# A nanobody on ribonuclease P protein component 2

The surface this nanobody covers on ribonuclease P protein component 2 is largely helical, with an adjoining stretch of strand, and mixes hydrophobic side chains with charged ones. Every structure and binding effect described here is a prediction from computation, not a measurement.

Target: MMDKIKTLPSSYREKKRYIIFKIISDEPVSFEELVKAVWRSSINLLGILGVAKTNLRVFPELYDAKKKIFVVRCLPKDVELIRLSVALITEINKKSVCIYSLGVAGTLKSVKTKYYL

Starting nanobody: EVQLQASGGGFVQPGGSLRLSCAASGATSSGFAMGWFRQAPGKEREFVSAIDWGGRTTHYYADSVKGRFTISRDNSKNTVYLQMNSLRAEDTATYYCAWLEVRSDGTLTIYWGQGTQVTVSS

Predicted starting complex, target first:
Amino acid sequence: MMDKIKTLPSSYREKKRYIIFKIISDEPVSFEELVKAVWRSSINLLGILGVAKTNLRVFPELYDAKKKIFVVRCLPKDVELIRLSVALITEINKKSVCIYSLGVAGTLKSVKTKYYL
Amino acid sequence: EVQLQASGGGFVQPGGSLRLSCAASGATSSGFAMGWFRQAPGKEREFVSAIDWGGRTTHYYADSVKGRFTISRDNSKNTVYLQMNSLRAEDTATYYCAWLEVRSDGTLTIYWGQGTQVTVSS
Repeated sequence: MMDKIKTLPSSYREKKRYIIFKIISDEPVSFEELVKAVWRSSINLLGILGVAKTNLRVFPELYDAKKKIFVVRCLPKDVELIRLSVALITEINKKSVCIYSLGVAGTLKSVKTKYYL
Repeated sequence: EVQLQASGGGFVQPGGSLRLSCAASGATSSGFAMGWFRQAPGKEREFVSAIDWGGRTTHYYADSVKGRFTISRDNSKNTVYLQMNSLRAEDTATYYCAWLEVRSDGTLTIYWGQGTQVTVSS
């Protein structure tokens, strides 16, 4: 008799993670500049095909230019690699930046509740 | 829609050279990078080289081709070139041009061209 209480639900294996980042910069950074920088750094770290397997997305609707925060989606296994790839960004379009993670959440609702009001 | 025309493949002896070119038509301002992948029979497609398509000019190379291959671009023709020198038998593959776009929804899309065959053999 198989002991099913030791197995995780199949839906657990496809969960997403949402990493919230803060940007420190003297000059404004547009979403277009930011999203390209995130993809470029992640490709540098993981390779183009490697990054495609992370389910990476940068959410335009969650880019807050006033609070200087943004959200990146990836798979749970890739959170630390994506956090590193973003932290390695020190310049966007010749503008000096510093980007650090504020936290990680399992749902967009949690992100919005905690960081956007 | 972006369409890619790749050319310049062929048969060459070890140590020889080839130059691939890829022209993009229908390209939009959302282009992010352009580059080359290759696939040998029975193997997965692998990255070879890419160049940024925008204000920055950054060149990317797989470790296996560094120092032998050089990627360049001609913005006036929307064309990328791959100069392949010191070719080896393991470079034999179908080479695919790729156009990479960062979409407005924050994801990346890869558009593939038709392959061009490169064969390195005695």

Numbering runs sequentially along each chain, without an antibody scheme. Mutations are always in the binder, often in its binding loops, CDR1 to CDR3. Each mutant is built from and compared with the incumbent, the best design so far.

## The helical face and the strand

In the starting design, the binder's Phe32 rests on target Lys36, Trp39, Arg40 and Ile43, Val102 on target Val35 and Trp39, and Thr107 on target Arg57. Is changing phenylalanine 32 to leucine, valine 102 to threonine and threonine 107 to tyrosine deleterious to predicted binding?

Result: No, it is predicted to be advantageous, and this mutant becomes the incumbent. Leu32 gives up target Ile43 but hydrogen-bonds through backbone to Arg40, Thr102 adds target Lys36, and Tyr107 reaches target Arg73 with a hydrogen bond. Binder Ser29 and Tyr60 also gain hydrogen bonds, to target Lys36 and Asn44. These polar contacts may explain the gain, though no single mutation can be credited.

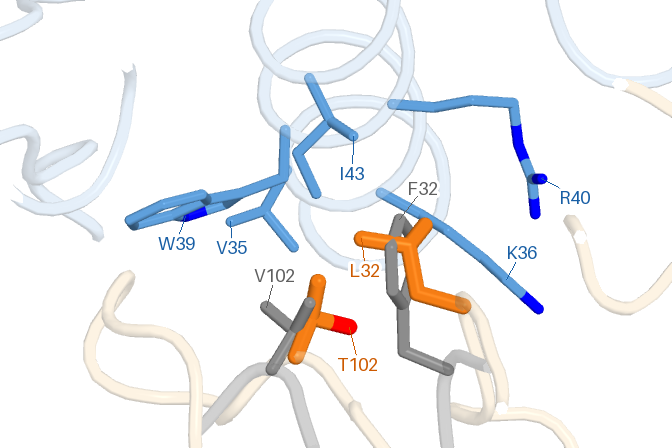
Phenylalanine 32 to leucine and valine 102 to threonine beside target Val35, Lys36, Trp39, Arg40 and Ile43, with old side chains gray, new ones orange and target residues blue. The close-ups each come from a single predicted structure, whose polar contacts are dashed; a bond that most other predictions lack is treated as absent in the text.

Binder Gly31 makes a backbone hydrogen bond to target Lys36, while Ser104 grazes target Phe31 and Pro60. Do glycine 31 to leucine and serine 104 to arginine make a better or a worse predicted binder?

Result: A far worse one, with no reliable modelled pose. Leucine may restrict a backbone that needs glycine's freedom, or arginine may suit this lysine- and arginine-bearing surface poorly.

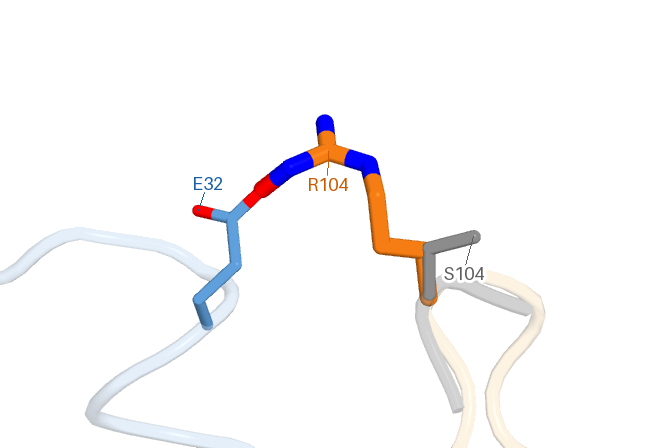
Serine 104 to arginine, with target Glu32.

## The stem and tip of CDR3

Neither Thr109 nor Tyr111 of the binder holds a steady contact with the target. Would threonine 109 to alanine and tyrosine 111 to lysine be worth keeping for predicted binding?

Result: Yes, predicted binding improves, and both are carried forward. The new residues make no steady contact either, and binder Leu32 loses its hydrogen bond to target Arg40. The contacts do not explain this gain.

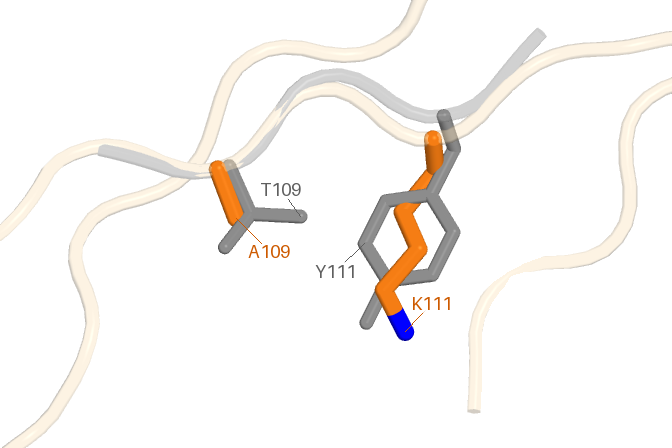
Threonine 109 to alanine and tyrosine 111 to lysine, with no target residue close enough to draw.

Binder Gly106 hydrogen-bonds through its backbone to target Trp39 and to the backbone of target Val58. Is the target expected to be bound less tightly after glycine 106 to leucine?

Result: Yes, far less tightly, and no convincing complex is predicted. This mutation stands alone, so the loss is its own. Backbone pairing brings two chains very close, probably leaving no room for leucine.

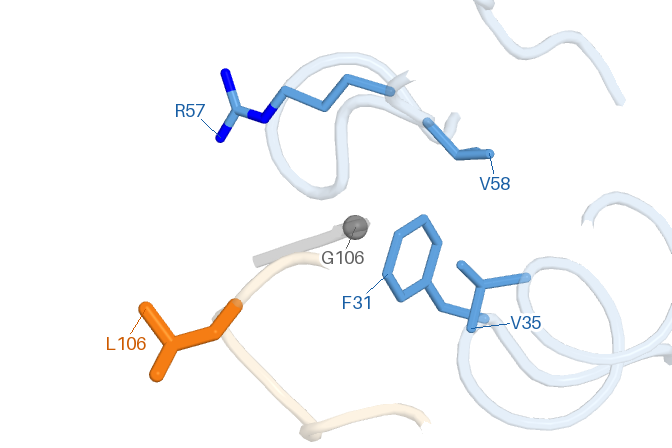
Glycine 106 to leucine, laid onto the earlier design's pose, with target Phe31, Val35, Arg57 and Val58.

Binder Trp53 has a backbone hydrogen bond to target Arg40, Ser104 skims target Phe31 and Pro60, and Gly106 bonds to target Trp39 and Val58. Is predicted binding harmed by tryptophan 53 to aspartate, serine 104 to tyrosine and glycine 106 to histidine?

Result: Yes, severely, and the modelled placement is unreliable. Histidine could crowd the strand as leucine seems to, although the other mutations may contribute.

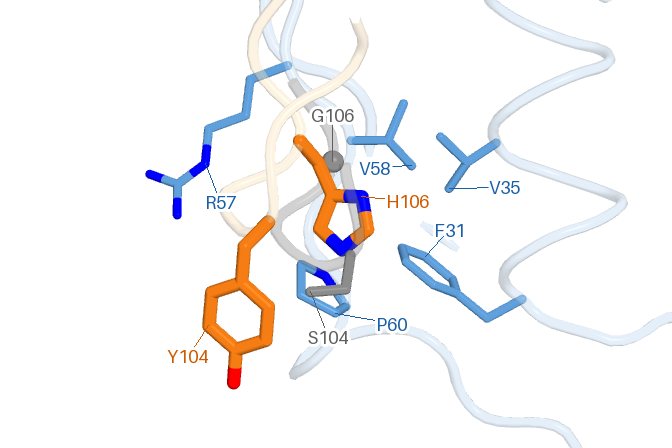
Glycine 106 to histidine and serine 104 to tyrosine, with target Phe31, Val35, Arg57, Val58 and Pro60.

## Around the target's Trp39 and Ile48

Binder Leu32 lies against target Lys36, Trp39 and Arg40, Gly55 has no steady partner, and Asp105 makes a backbone hydrogen bond to target Arg57. Do leucine 32 to isoleucine, glycine 55 to glutamine and aspartate 105 to glycine give a better or a worse predicted binder?

Result: A worse one. Gly105 keeps the backbone bond and Gln55 brushes target Lys94, but Ile32 misses target Trp39. The hydrogen bonds from binder Gly31 to target Lys36 and binder Tyr107 to target Arg73 also go. Isoleucine branches closer to the backbone than leucine, which may spoil the fit.

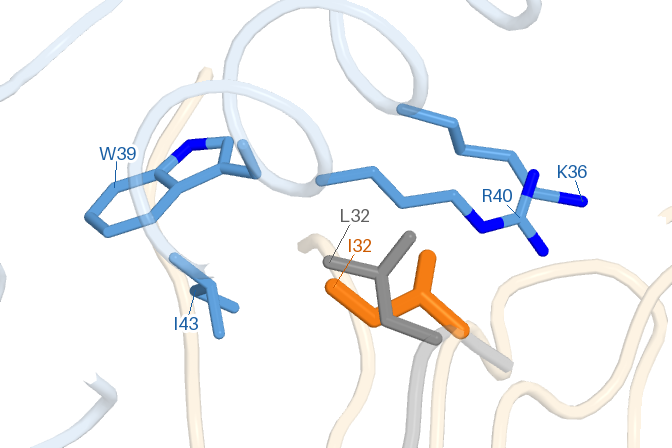
Leucine 32 to isoleucine, with target Lys36, Trp39, Arg40 and Ile43.

Binder Ile110 has no lasting contact with the target. Judged on predicted binding, is isoleucine 110 to phenylalanine worth adopting?

Result: No, predicted binding declines sharply. Phe110 does reach target Ile48, so the contacts do not account for the loss. Perhaps the ring disturbs how CDR3 sits against its own framework.

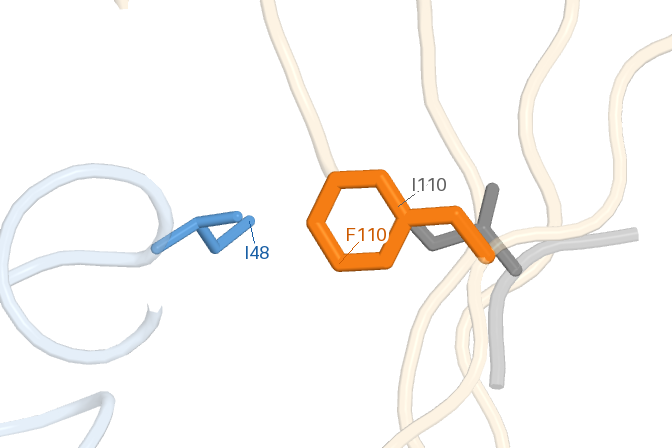
Isoleucine 110 to phenylalanine, with target Ile48.

Binder Thr102 sits against target Val35 and Trp39, while Ala109 has no steady partner. Do threonine 102 to valine and alanine 109 to proline loosen the predicted hold on the target?

Result: Yes, greatly, and no trustworthy pose emerges. Valine occupies position 102 in the starting design, so proline is the likelier cause: it restricts the backbone and removes an amide hydrogen that the loop may need.

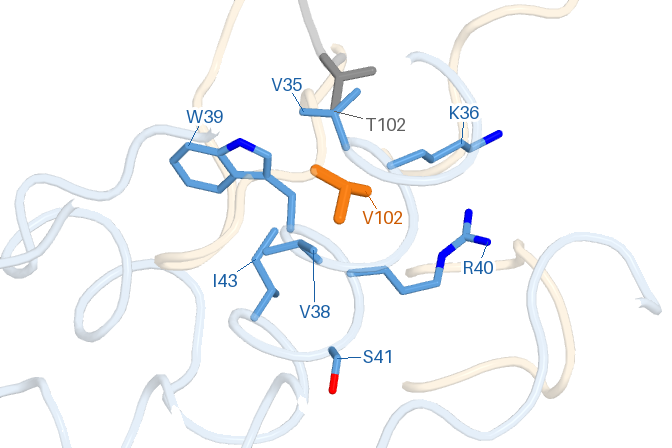
Threonine 102 to valine, laid onto the earlier design's pose, with target Val35, Lys36, Val38, Trp39, Arg40, Ser41 and Ile43.

Binder Ser30 just reaches target Lys36, and Ser104 lightly touches target Phe31 and Pro60. Are serine 30 to leucine and serine 104 to glutamate deleterious in the prediction?

Result: Yes, strongly so. Glu104 remains marginal and Leu30 settles on target Glu32, but binder Leu32 loses target Trp39 and Arg40, and binder Trp53 loses its bond to Arg40. CDR1 may be trading central contacts for a peripheral one.

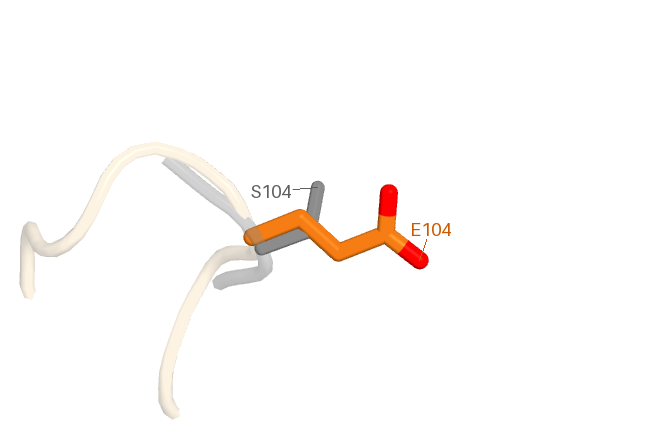
Serine 104 to glutamate, with no target residue near enough to draw.

Binder Tyr107 lies on target Arg57 and hydrogen-bonds to target Arg73, while Leu108 leans on target Trp39. Is the predicted binder better or worse with tyrosine 107 to phenylalanine and leucine 108 to asparagine?

Result: Far worse, with no dependable pose. Phenylalanine lacks tyrosine's hydroxyl, and asparagine puts a polar amide where a hydrocarbon meets the tryptophan ring. Either could matter, though the starting design docks without tyrosine at 107.

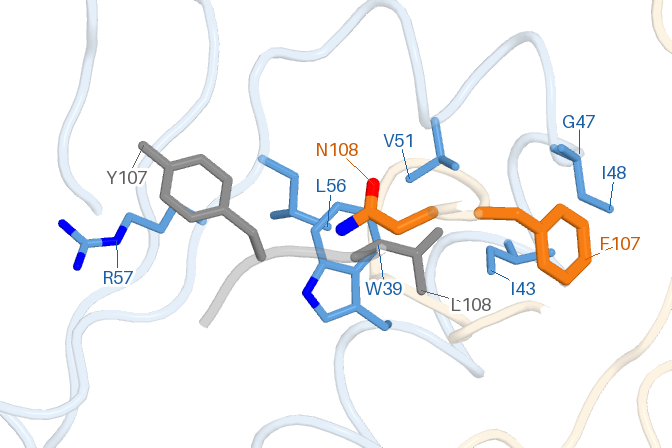
Tyrosine 107 to phenylalanine and leucine 108 to asparagine, laid onto the earlier design's pose, with target Trp39, Ile43, Gly47, Ile48, Val51, Leu56 and Arg57.

## CDR2 and the neighbouring loops

Binder Ala33 makes no steady contact, and Trp53 has its backbone bond to target Arg40. Would alanine 33 to leucine and tryptophan 53 to leucine be worth keeping, going by predicted binding?

Result: Yes, predicted binding improves, and this is the new incumbent. Leu33 grazes target Ile43 and Ile48, while Leu53 has no steady contact. Binder Leu32 slips off target Lys36, and binder Leu100 off target Ile48. Leu33 may fill space beside the hydrophobic patch, but the contacts explain little here.

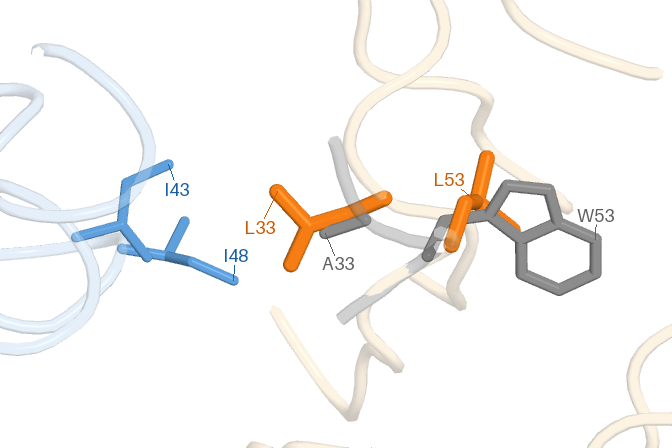
Alanine 33 to leucine and tryptophan 53 to leucine, with target Ile43 and Ile48.

Binder Ala50 only brushes target Ile48, and Leu108 rests on target Trp39. Is the target predicted to be held less tightly after alanine 50 to valine and leucine 108 to isoleucine?

Result: Yes, much less tightly. Yet Val50 presses on target Ile48, Ile108 keeps target Trp39, and binder Leu33 and Tyr60 gain packing on target Ile43 and Asn44. The added contacts leave the loss unexplained, though branching near the backbone might strain either site.

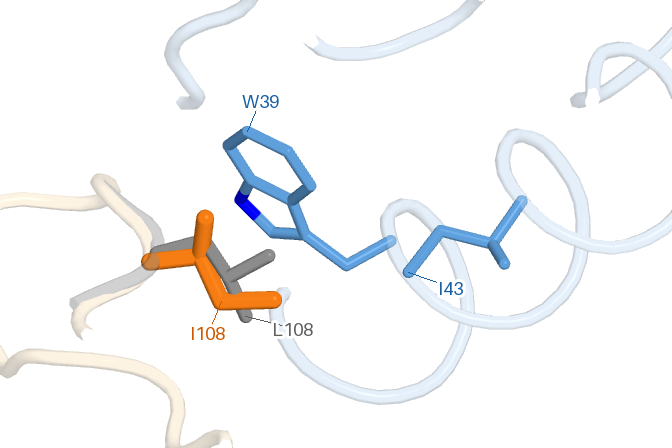
Leucine 108 to isoleucine, with target Trp39 and Ile43.

Binder Asp52 forms a salt bridge with target Arg40, Asp105 bonds through backbone to target Arg57, and Tyr107 engages target Arg57 and Arg73. Does predicted binding suffer from aspartate 52 to asparagine, aspartate 105 to threonine and tyrosine 107 to leucine?

Result: Yes, the combination is deleterious. Thr105 preserves the backbone bond, but uncharged Asn52 lets go of Arg40, and Leu107 keeps only Arg57. Losing polar partners for two target arginines is the likely cost.

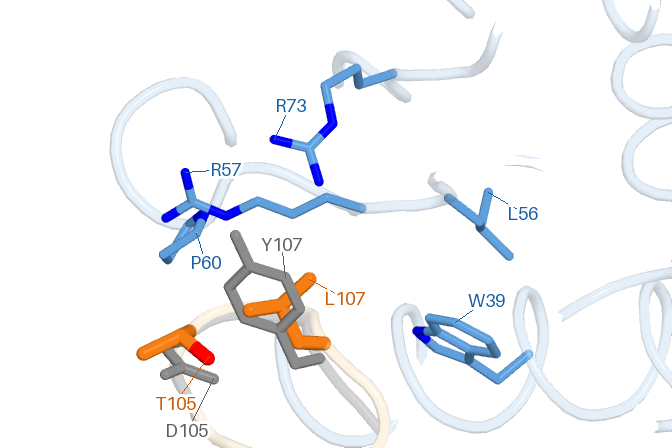
Tyrosine 107 to leucine and aspartate 105 to threonine, with target Trp39, Leu56, Arg57, Pro60 and Arg73.

## The rim and base of CDR1 and CDR3

Binder Ser30 skims target Glu32 and Lys36, as Ser104 does target Phe31 and Pro60. Do serine 30 to threonine and serine 104 to glycine make the predicted binder better or worse?

Result: Neither. It stays comparable, and the incumbent remains. Both new residues keep the same light contacts, and binder Leu32 regains target Lys36. These rim positions seem to tolerate small side chains.

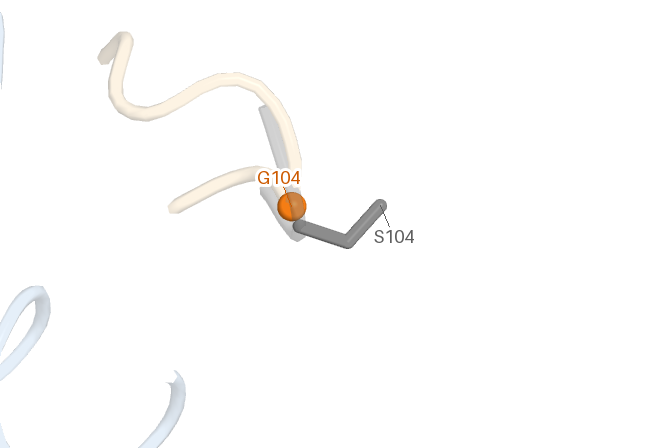
Serine 104 to glycine, with no target residue within drawing range.

Binder Leu100, at the base of CDR3, now has no steady target contact. Would leucine 100 to phenylalanine earn its place in predicted binding?

Result: Yes, predicted binding improves, and the mutation is kept. Phe100 packs against target Ile48, so the larger ring probably spans a gap that leucine leaves. Phenylalanine at 110 reaches the same residue and fares badly, suggesting that where the ring is anchored matters.

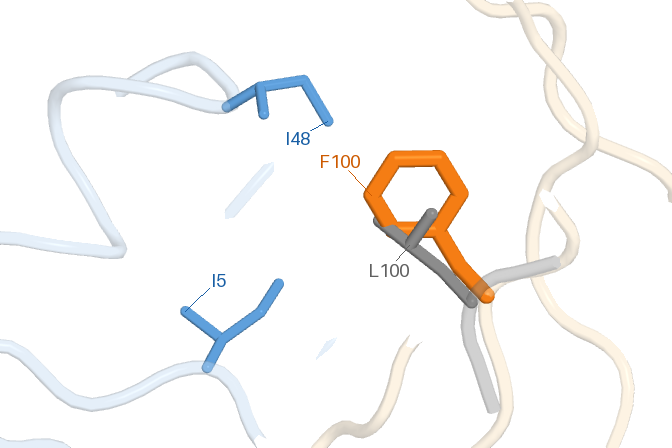
Leucine 100 to phenylalanine, with target Ile5 and Ile48.

Binder Ser104 grazes target Phe31 and Pro60, while Asp105 and Gly106 make backbone bonds to target Arg57, Trp39 and Val58. Is a looser hold expected after serine 104 to asparagine, aspartate 105 to glutamate and glycine 106 to serine?

Result: Yes, far looser, with no credible pose. Even serine may be too much at 106, which fits the other replacements there, although it is not tested alone.

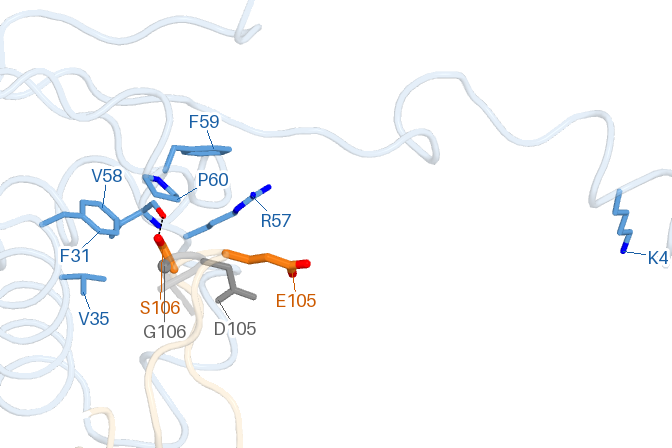
Glycine 106 to serine and aspartate 105 to glutamate, with target Lys4, Phe31, Val35, Arg57, Val58, Phe59 and Pro60.

Binder Gly31 bonds through backbone to target Lys36, and Thr102 nestles against target Val35, Lys36 and Trp39. Are glycine 31 to valine and threonine 102 to alanine deleterious to predicted binding?

Result: Yes, they are. Ala102 keeps those partners, but Val31 loses its bond, as does binder Tyr107 with target Arg73. Binder Phe47 and Tyr60 pick up target Leu49 and Gly47, apparently without compensating. Both replacements of Gly31 appear in poorer mutants, hinting that glycine suits this spot.

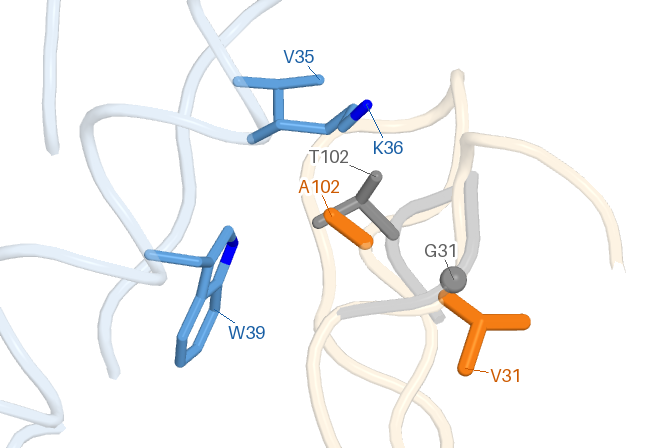
Threonine 102 to alanine and glycine 31 to valine, with target Val35, Lys36 and Trp39.

## What the target asks of a binder

The best design carries Leu32, Leu33, Leu53, Phe100, Thr102, Tyr107, Ala109 and Lys111. It is predicted to bind far better than the starting nanobody, with a confidently modelled interface.

Final nanobody: EVQLQASGGGFVQPGGSLRLSCAASGATSSGLLMGWFRQAPGKEREFVSAIDLGGRTTHYYADSVKGRFTISRDNSKNTVYLQMNSLRAEDTATYYCAWFETRSDGYLAIKWGQGTQVTVSS

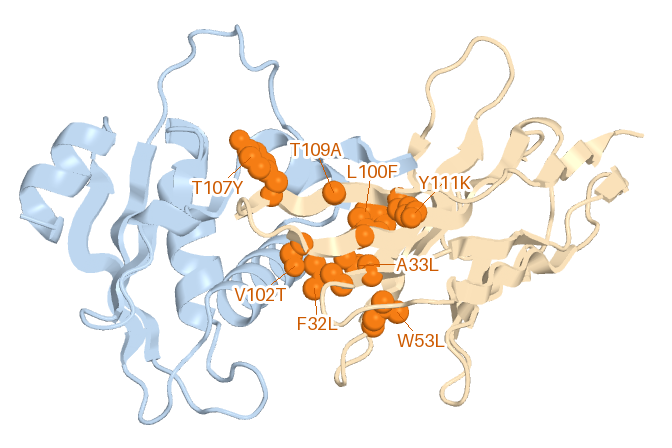
The whole final complex, with the target pale blue, the binder pale orange and side chains that differ from the start as orange spheres.

The predictions favor a CDR3 tip that meets target Arg57 and Val58 through backbone hydrogen bonds, with glycine at binder position 106. Around target Trp39 they favor binder Leu32, Thr102 and Leu108, and over target Ile48 the aromatic rings of binder Phe47, Tyr60 and Phe100. The favored polar partners are binder Asp52 for target Arg40, Tyr107 for target Arg73, and Ser29 and Gly31 for target Lys36.

The predictions argue most directly against leucine at binder position 106 and phenylalanine at 110. On the weaker evidence of combined mutations, they also disfavor other side chains at 106, bulk at 30, 31 or 104, proline at 109, and replacing Asp52, Tyr107 or Leu108.